# Minibinder interface review: an adenine-specific DNA methyltransferase

The target is an adenine-specific DNA methyltransferase from the Terrabacteria group, possibly a single domain of it.

Target sequence: MCKETKIKLGKRIKYLRERNNISVKELSEKSGISKSHLIRIEKGLVNSALFTVAKISIALKVKLHELFDL

Starting binder: SLSPEEQRILDQVLKDLRAIAKEGRRTGDKVEAARKFRAALKKFKRDIEGVSPEQATLARALIDAAEVLVKALEAGEDTEKVRALYAIFQNVDS

Folding the sequences together gives this model.
Amino acid sequence: MCKETKIKLGKRIKYLRERNNISVKELSEKSGISKSHLIRIEKGLVNSALFTVAKISIALKVKLHELFDL
Amino acid sequence: SLSPEEQRILDQVLKDLRAIAKEGRRTGDKVEAARKFRAALKKFKRDIEGVSPEQATLARALIDAAEVLVKALEAGEDTEKVRALYAIFQNVDS
């Protein structure tokens, strides 16, 4: 995944998390993904793995493909 | 959480989907990739038929995303969304 797309994915995740009025800590608890890893994802600093984005989508109560409505 | 059998089924389908995605990117043959995705998903749906829906939550999220990807590939779509979905299936974390 290219760097521009990683940044857009991170912004999309942050937007959805904030729309749900939950903190990064709460998303961490719901998804089982560490807070530090979620921060790096939201900043577009990592290549997110399939299971990671799937867990985020479940925690945010959206379909996995909707994370990619960039 | 997943049972050991559910984890084995999930790991196998993810390997299959990743291999299909990597081959399709290398050849550029998106129609063949979509056909192989459909076959793999049909088998995966049968393989998880005996597990409870609650335990299959992660599996169903993956199936749903893969079905959206398959439809887009069959339609010849080349959007940023389609490319990102295709790329994520190559980046399996088990």
């Amino acid at each position: 995944m290219c760097k521009e797309t990683k940044i857009k994915l991170g912004k999309r995740i942050k937007y959805l998390r904030e729309r749900n009025n939950i903190s990064v800590k709460e998303l961490s608890e719901k998804s089982g993904i560490s807070k530090s890893h979620l921060i790096r994802i939201e900043k577009g600093l990592v290549n997110s793995a399939l299971f990671t984005v799937a867990k985020i989508s479940i925690a945010l109560k959206v379909k996995l493909h909707e994370l990619f409505d960039l | 959480s997943l049972s050991p059998e559910e984890q084995r089924i999930l790991d196998q389908v993810l390997k299959d989907l990743r291999a299909i995605a990597k081959e399709g990117r290398r050849t550029g043959d998106k129609v063949e990739a979509a056909r192989k995705f459909r076959a793999a998903l049909k088998k995966f749906k049968r393989d998880i038929e005996g597990v409870s829906p609650e335990q299959a939550t992660l599996a169903r999220a993956l199936i749903d995303a893969a079905e959206v990807l398959v439809k887009a590939l069959e339609a010849g779509e080349d959007t940023e969304k389609v490319r990102a979905l295709y790329a994520i299936f190559q980046n399996v974390d088990s």

All structures and binding changes described here were predicted by computer, not measured.

## Helix 3 and the target's F51 patch

Round 1 changed A to V at position 56, a site on binder helix 3 with no stable target contact. Predicted binding was essentially unchanged. Valine made no lasting contact either, and the starting design remained the current lead.

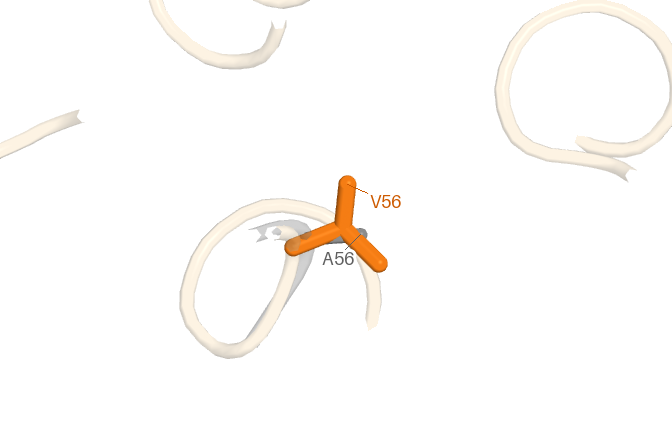
A to V at position 56, with no target residue near enough to draw; close-ups show old side chains in gray, new ones in orange and target residues in blue. Only one of the repeated predictions is pictured each time, with dashes for its possible hydrogen bonds; the text counts only contacts that most of the models share.

Round 2 combined A to I at position 61 with L to M at position 62. The alanine had rested on target I58, and the leucine on target L50 and F51. The pair was predicted to diminish binding sharply and was dropped. No reliable bound arrangement emerged. Isoleucine may have overfilled a close approach to the target, though the two effects could not be separated.

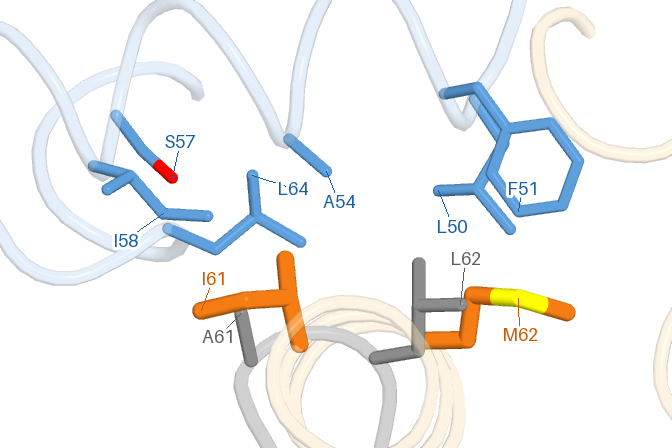
A to I at position 61 and L to M at position 62, with target L50, F51, A54 and I58.

Round 3 made L to F at position 14, where helix 1 met target L50 and F51, and R to K at position 60, which had no persistent contact. Predicted binding held level, so neither was kept. Phenylalanine touched the same partners, K60 stayed out of the interface, and binder L58 left target A54. Extra hydrophobic bulk seemed to add little.

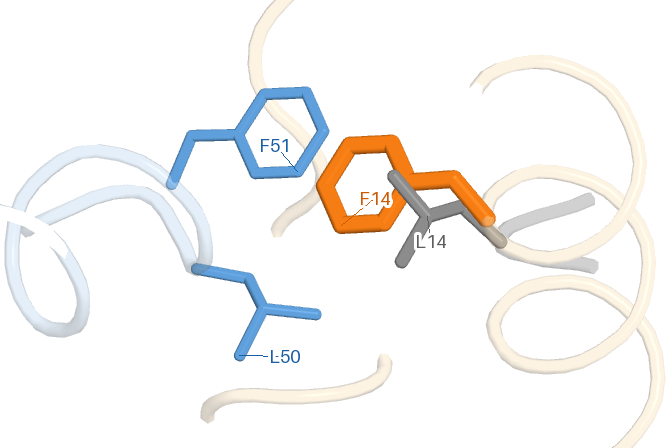
L to F at position 14, with target L50 and F51.

Round 4 tried K to R at position 30, on helix 2, where lysine had no regular target partner. This was predicted to diminish binding severely and was discarded. The complex could no longer be modelled with confidence, which the contacts did not explain.

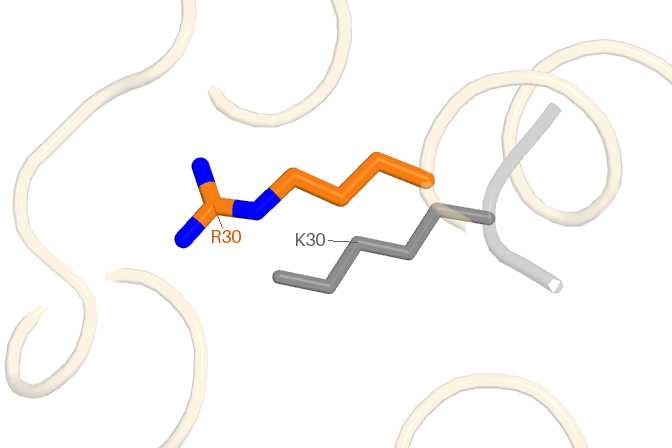
K to R at position 30, with no target residue close enough to show.

Round 5 paired L to I at position 62 with D to Q at position 64. The leucine had lain against target L50 and F51, while the aspartate only grazed target K63 and H65. A large drop in predicted binding ruled the pair out. I62 kept only F51 and Q64 reached target L64, while helix 3 lost contacts with target A54 and I58. Binder A87 met target M1, and binder E80 came near the like-charged target E4. Isoleucine branches close to the backbone and may have unseated the helix, but glutamine could also have contributed.

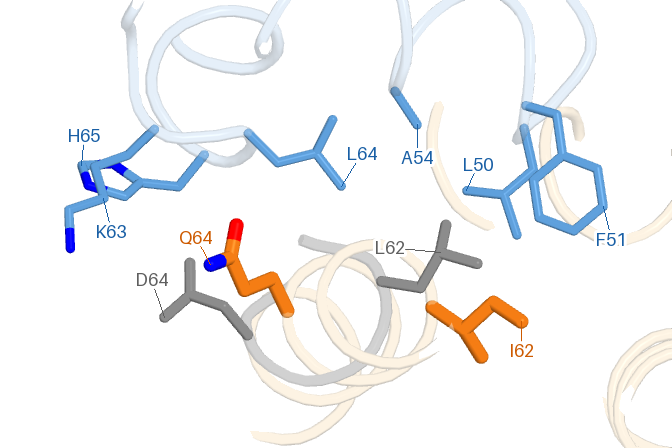
L to I at position 62 and D to Q at position 64, with target L50, F51, K63, L64 and H65.

## Helix 4 and the target's K8 and F68

Round 6 changed E to M at position 80. This helix 4 glutamate had hydrogen-bonded to target T5, formed a salt bridge with target K8 and leaned on target L70. The mutation was predicted to make little difference and was not adopted. Methionine lay along target E4, K8 and L70, so nonpolar contact may have made up for the lost polar bonds.

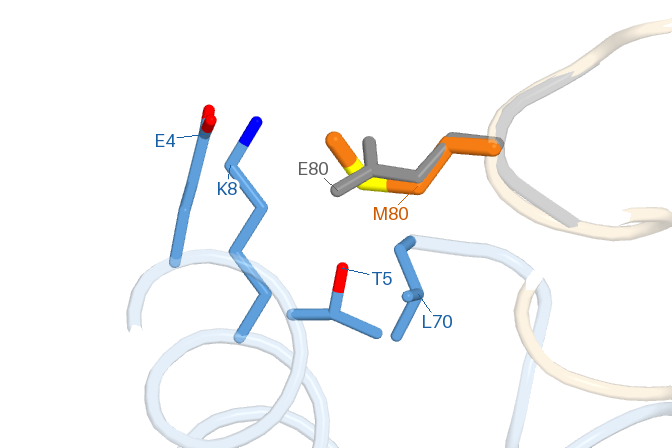
E to M at position 80, with target E4, T5, K8 and L70.

In round 7 the mutation was I to A at position 88, whose side chain had pressed against target L50, V53 and F68. It was predicted to boost binding, and this design became the current lead. Alanine touched only F68; binder L62 also left target F51, and binder L85 left target H65. A gain despite reduced contact suggested that isoleucine had been slightly too large for its pocket.

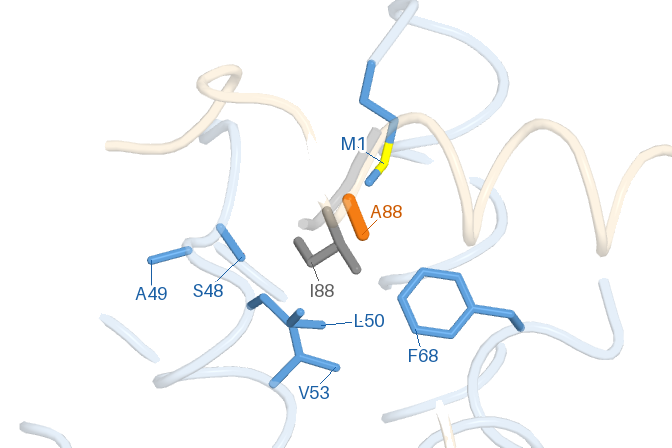
I to A at position 88, with target L50, V53 and F68.

Round 8 repeated K to R at position 30, still without a target partner, on the current lead. This time predicted binding hardly moved, and lysine was retained. Arginine formed no stable contact. The earlier collapse may have reflected a fragile starting model more than any need for lysine.

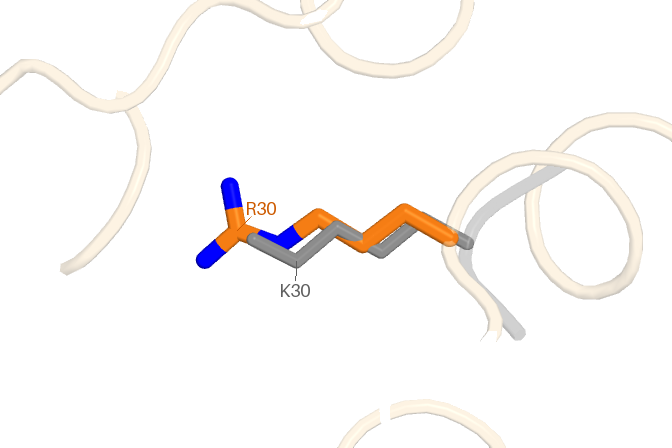
K to R at position 30, with no target residue within drawing range.

## Helix 1 and the target's F51 and H65

Round 9 combined L to A at position 14 with L to M at position 62. These leucines had touched target F51 and L50, respectively. The pair was predicted to leave binding about the same and was set aside. A14 still reached F51, M62 covered both residues, and binder L58 picked up target K55. Methionine's tolerance here cast suspicion on I61 in round 2, although the background had changed.

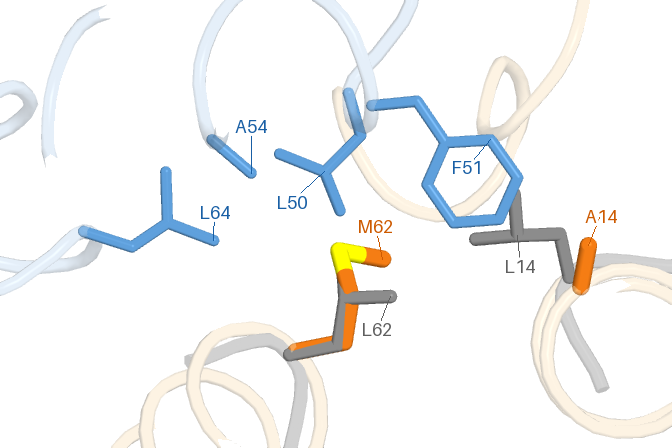
L to A at position 14 and L to M at position 62, with target L50, F51, A54 and L64.

Round 10 tested L to P at position 14, again replacing the leucine beside target F51. No real change in binding was predicted, and the current lead stood. Proline kept that contact, while binder L62 gained F51 and binder L10 lost it. Leucine appeared dispensable here, though proline generally strains a helix.

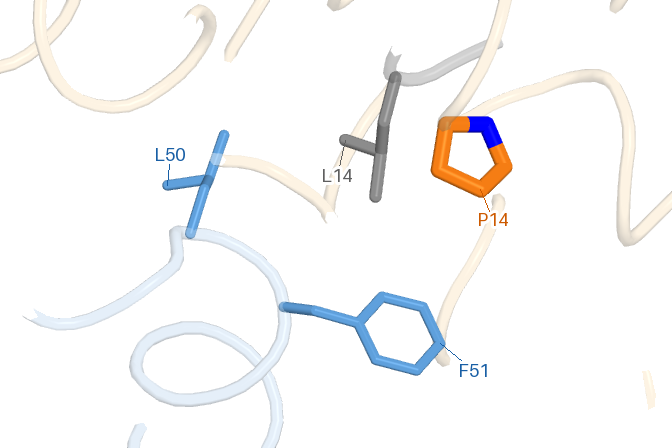
L to P at position 14, with target L50 and F51.

Round 11 brought together L to K at position 14 and L to Y at position 85, replacing leucines that had touched target F51 and F68, respectively. Together they were predicted to boost binding, and both entered the current lead. Y85 spanned target L64, H65 and F68, while binder K81 gave up its hydrogen bond to H65. K14 stayed on F51, joined by binder L17 and L62, and binder L58 reached target K55. The broad tyrosine ring probably covered its patch better, and lysine's long carbon stem could still lie against an aromatic ring.

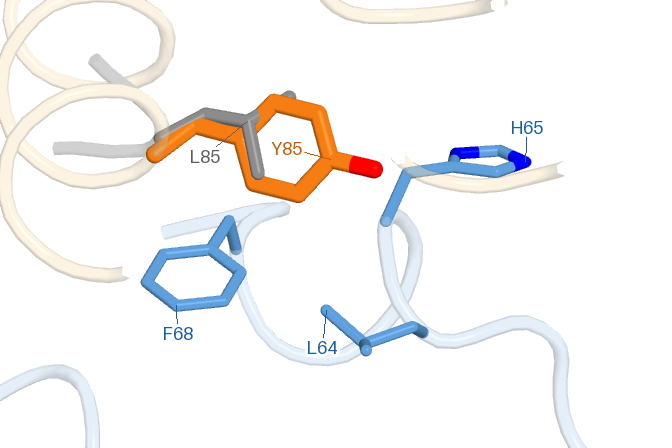
L to Y at position 85, with target L64, H65 and F68.

Round 12 made V to I at position 31, on helix 2, and E to D at position 77, in a loop. Neither original residue had a lasting target contact. Predicted binding stayed flat, and both mutations were left behind. The replacements also remained off the interface, although binder V92 came to touch target F51.

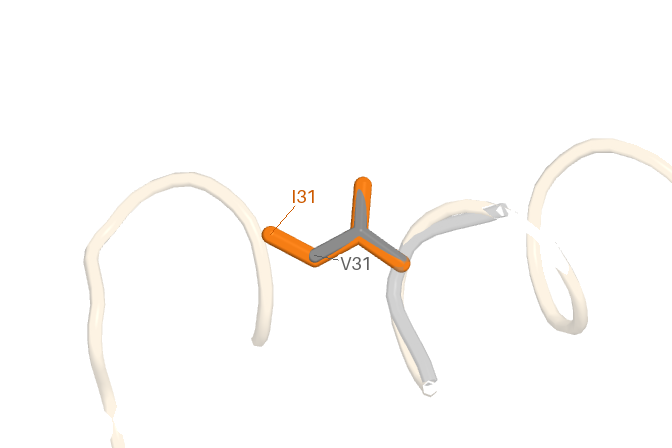
V to I at position 31, with no target residue close enough to appear.

## The target's L50–F68 surface and its rim

Round 13 changed A to Y at position 65, which had sat against target L64, and A to M at position 87, which had brushed target M1. The combination was predicted to diminish binding and was rejected. Y65 contacted target L50, L64, H65 and F68, while M87 remained marginal. Binder V92 gained backbone hydrogen bonds with target L50 and F51, but binder Y85, K81 and E80 lost target L64, F68 and L70, respectively. The new ring may have competed with Y85 for space, though it was not tested alone.

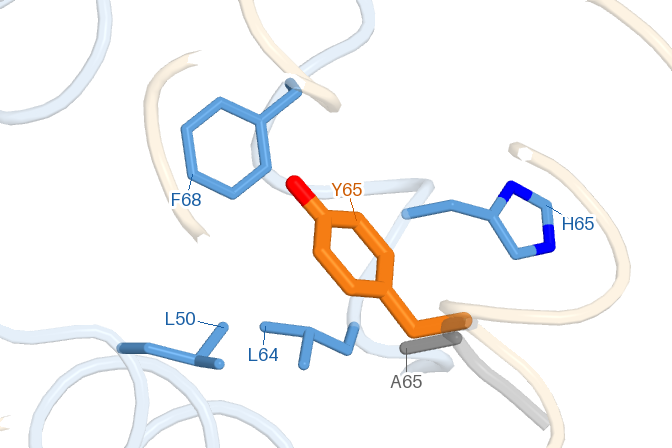
A to Y at position 65, with target L50, L64, H65 and F68.

Round 14 joined A to V at position 84 with D to I at position 93. The alanine had faced target F68, and the loop aspartate had skimmed target A49. Predicted binding fell steeply, and the current lead was kept. No dependable complex was found. Crowding between valine and F68 was plausible, but the loop mutation could not be excluded.

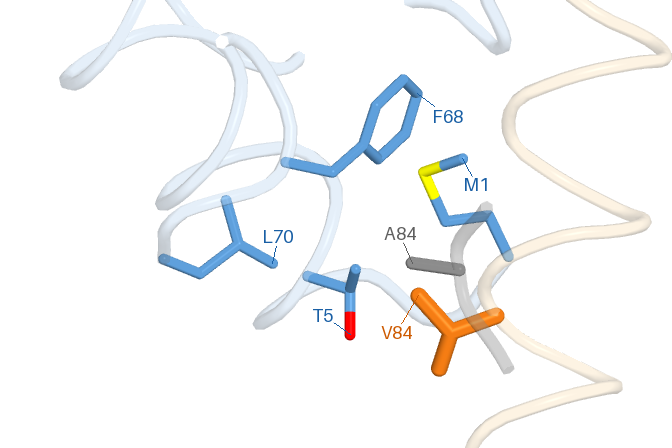
A to V at position 84, laid onto the earlier design's pose, with target M1, T5, F68 and L70.

Round 15 made Y to L at position 85, removing the ring that lay across target L64, H65 and F68. The reversal was predicted to diminish binding, so tyrosine stayed. Leucine reached only F68. Binder K81 recovered its bond to H65, but binder L17, A61 and L62 lost target F51, I58 and A54, respectively. Tyrosine thus seemed to help seat the wider interface.

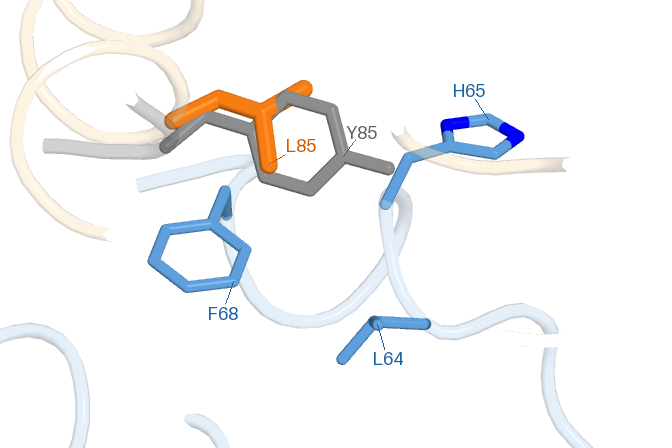
Y to L at position 85, with target L64, H65 and F68.

Round 16 combined A to V at position 88, next to target F68, with D to F at position 93, at the fringe of target A49. The pair was predicted to be roughly neutral for binding and was not carried forward. V88 added target L50, while F93 only brushed target N47 and A49. The pocket apparently had room for valine, one carbon smaller than the original isoleucine.

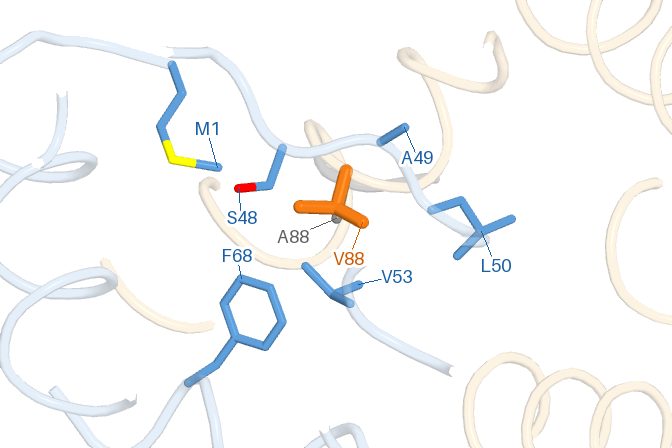
A to V at position 88, with target L50, V53 and F68.

Round 17 tried K to L at position 14, where lysine lay on target F51. This was predicted to diminish binding greatly, and lysine was kept. Leucine touched both L50 and F51, but binder L17 left F51 and binder L58 left target K55. Binder N91 traded its hydrogen bond to the target N47 backbone for contact with target A49. Since this position had earlier been permissive, lysine's value probably depended on the arrangement adopted with Y85. The contacts showed no role for its charge.

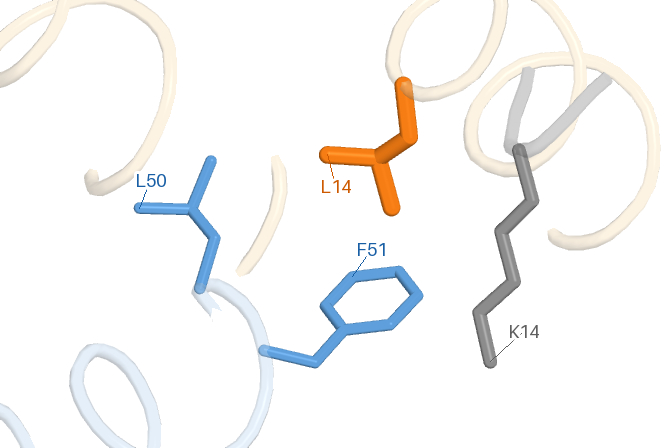
K to L at position 14, with target L50 and F51.

Round 18 paired L to I at position 17 with F to S at position 89, whose original side chains had met target F51 and L50, respectively. The mutations were predicted to diminish binding and were dropped. I17 kept F51, but S89 scarcely reached L50. Binder F37 and Y85 moved onto L50 and binder N91 onto target A49, while Y85 lost target L64 and H65 and binder K14 lost F51. Removing the phenyl ring may have left a gap that drew its neighbors out of place, though isoleucine's share was unresolved.

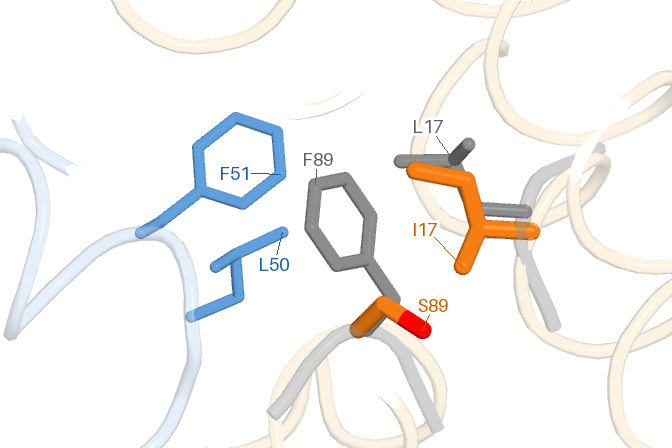
L to I at position 17 and F to S at position 89, with target L50 and F51.

## The interface as a whole

The best design was the one from round 11, carrying L to K at position 14, L to Y at position 85 and I to A at position 88. Its interface was modelled with confidence, and the three mutations were predicted to boost binding greatly over the start.

Final binder: SLSPEEQRILDQVKKDLRAIAKEGRRTGDKVEAARKFRAALKKFKRDIEGVSPEQATLARALIDAAEVLVKALEAGEDTEKVRAYYAAFQNVDS

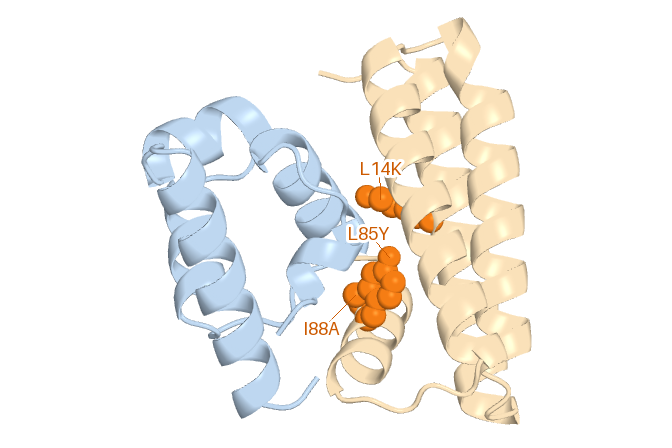
The final complex, with the target in pale blue, the binder in pale orange and the side chains that differ from the start as orange spheres.

The predictions favored a close, largely nonpolar fit over target L50, F51, I58, L64 and F68. Binder L10, K14, L17, F44, L58 and L62 surrounded F51, and binder F89 covered L50. They favored tyrosine at position 85, across target L64, H65 and F68, together with lysine at position 14; returning either to leucine diminished predicted binding. Position 88 suited a small side chain, alanine or perhaps valine, and position 62 accepted leucine or methionine.

At the rim, binder E80 paired with target K8, binder K81 with target D69, and binder N91 hydrogen-bonded to the target backbone at N47, S48 and L50. Methionine served about as well at position 80.

The predictions argued against isoleucine at position 88. More tentatively, since these mutations came in pairs, they argued against enlarging the alanines at positions 61, 65 and 84, placing isoleucine at position 62, or stripping the ring from position 89. Overall, they favored side chains sized to their pockets over added hydrophobic bulk.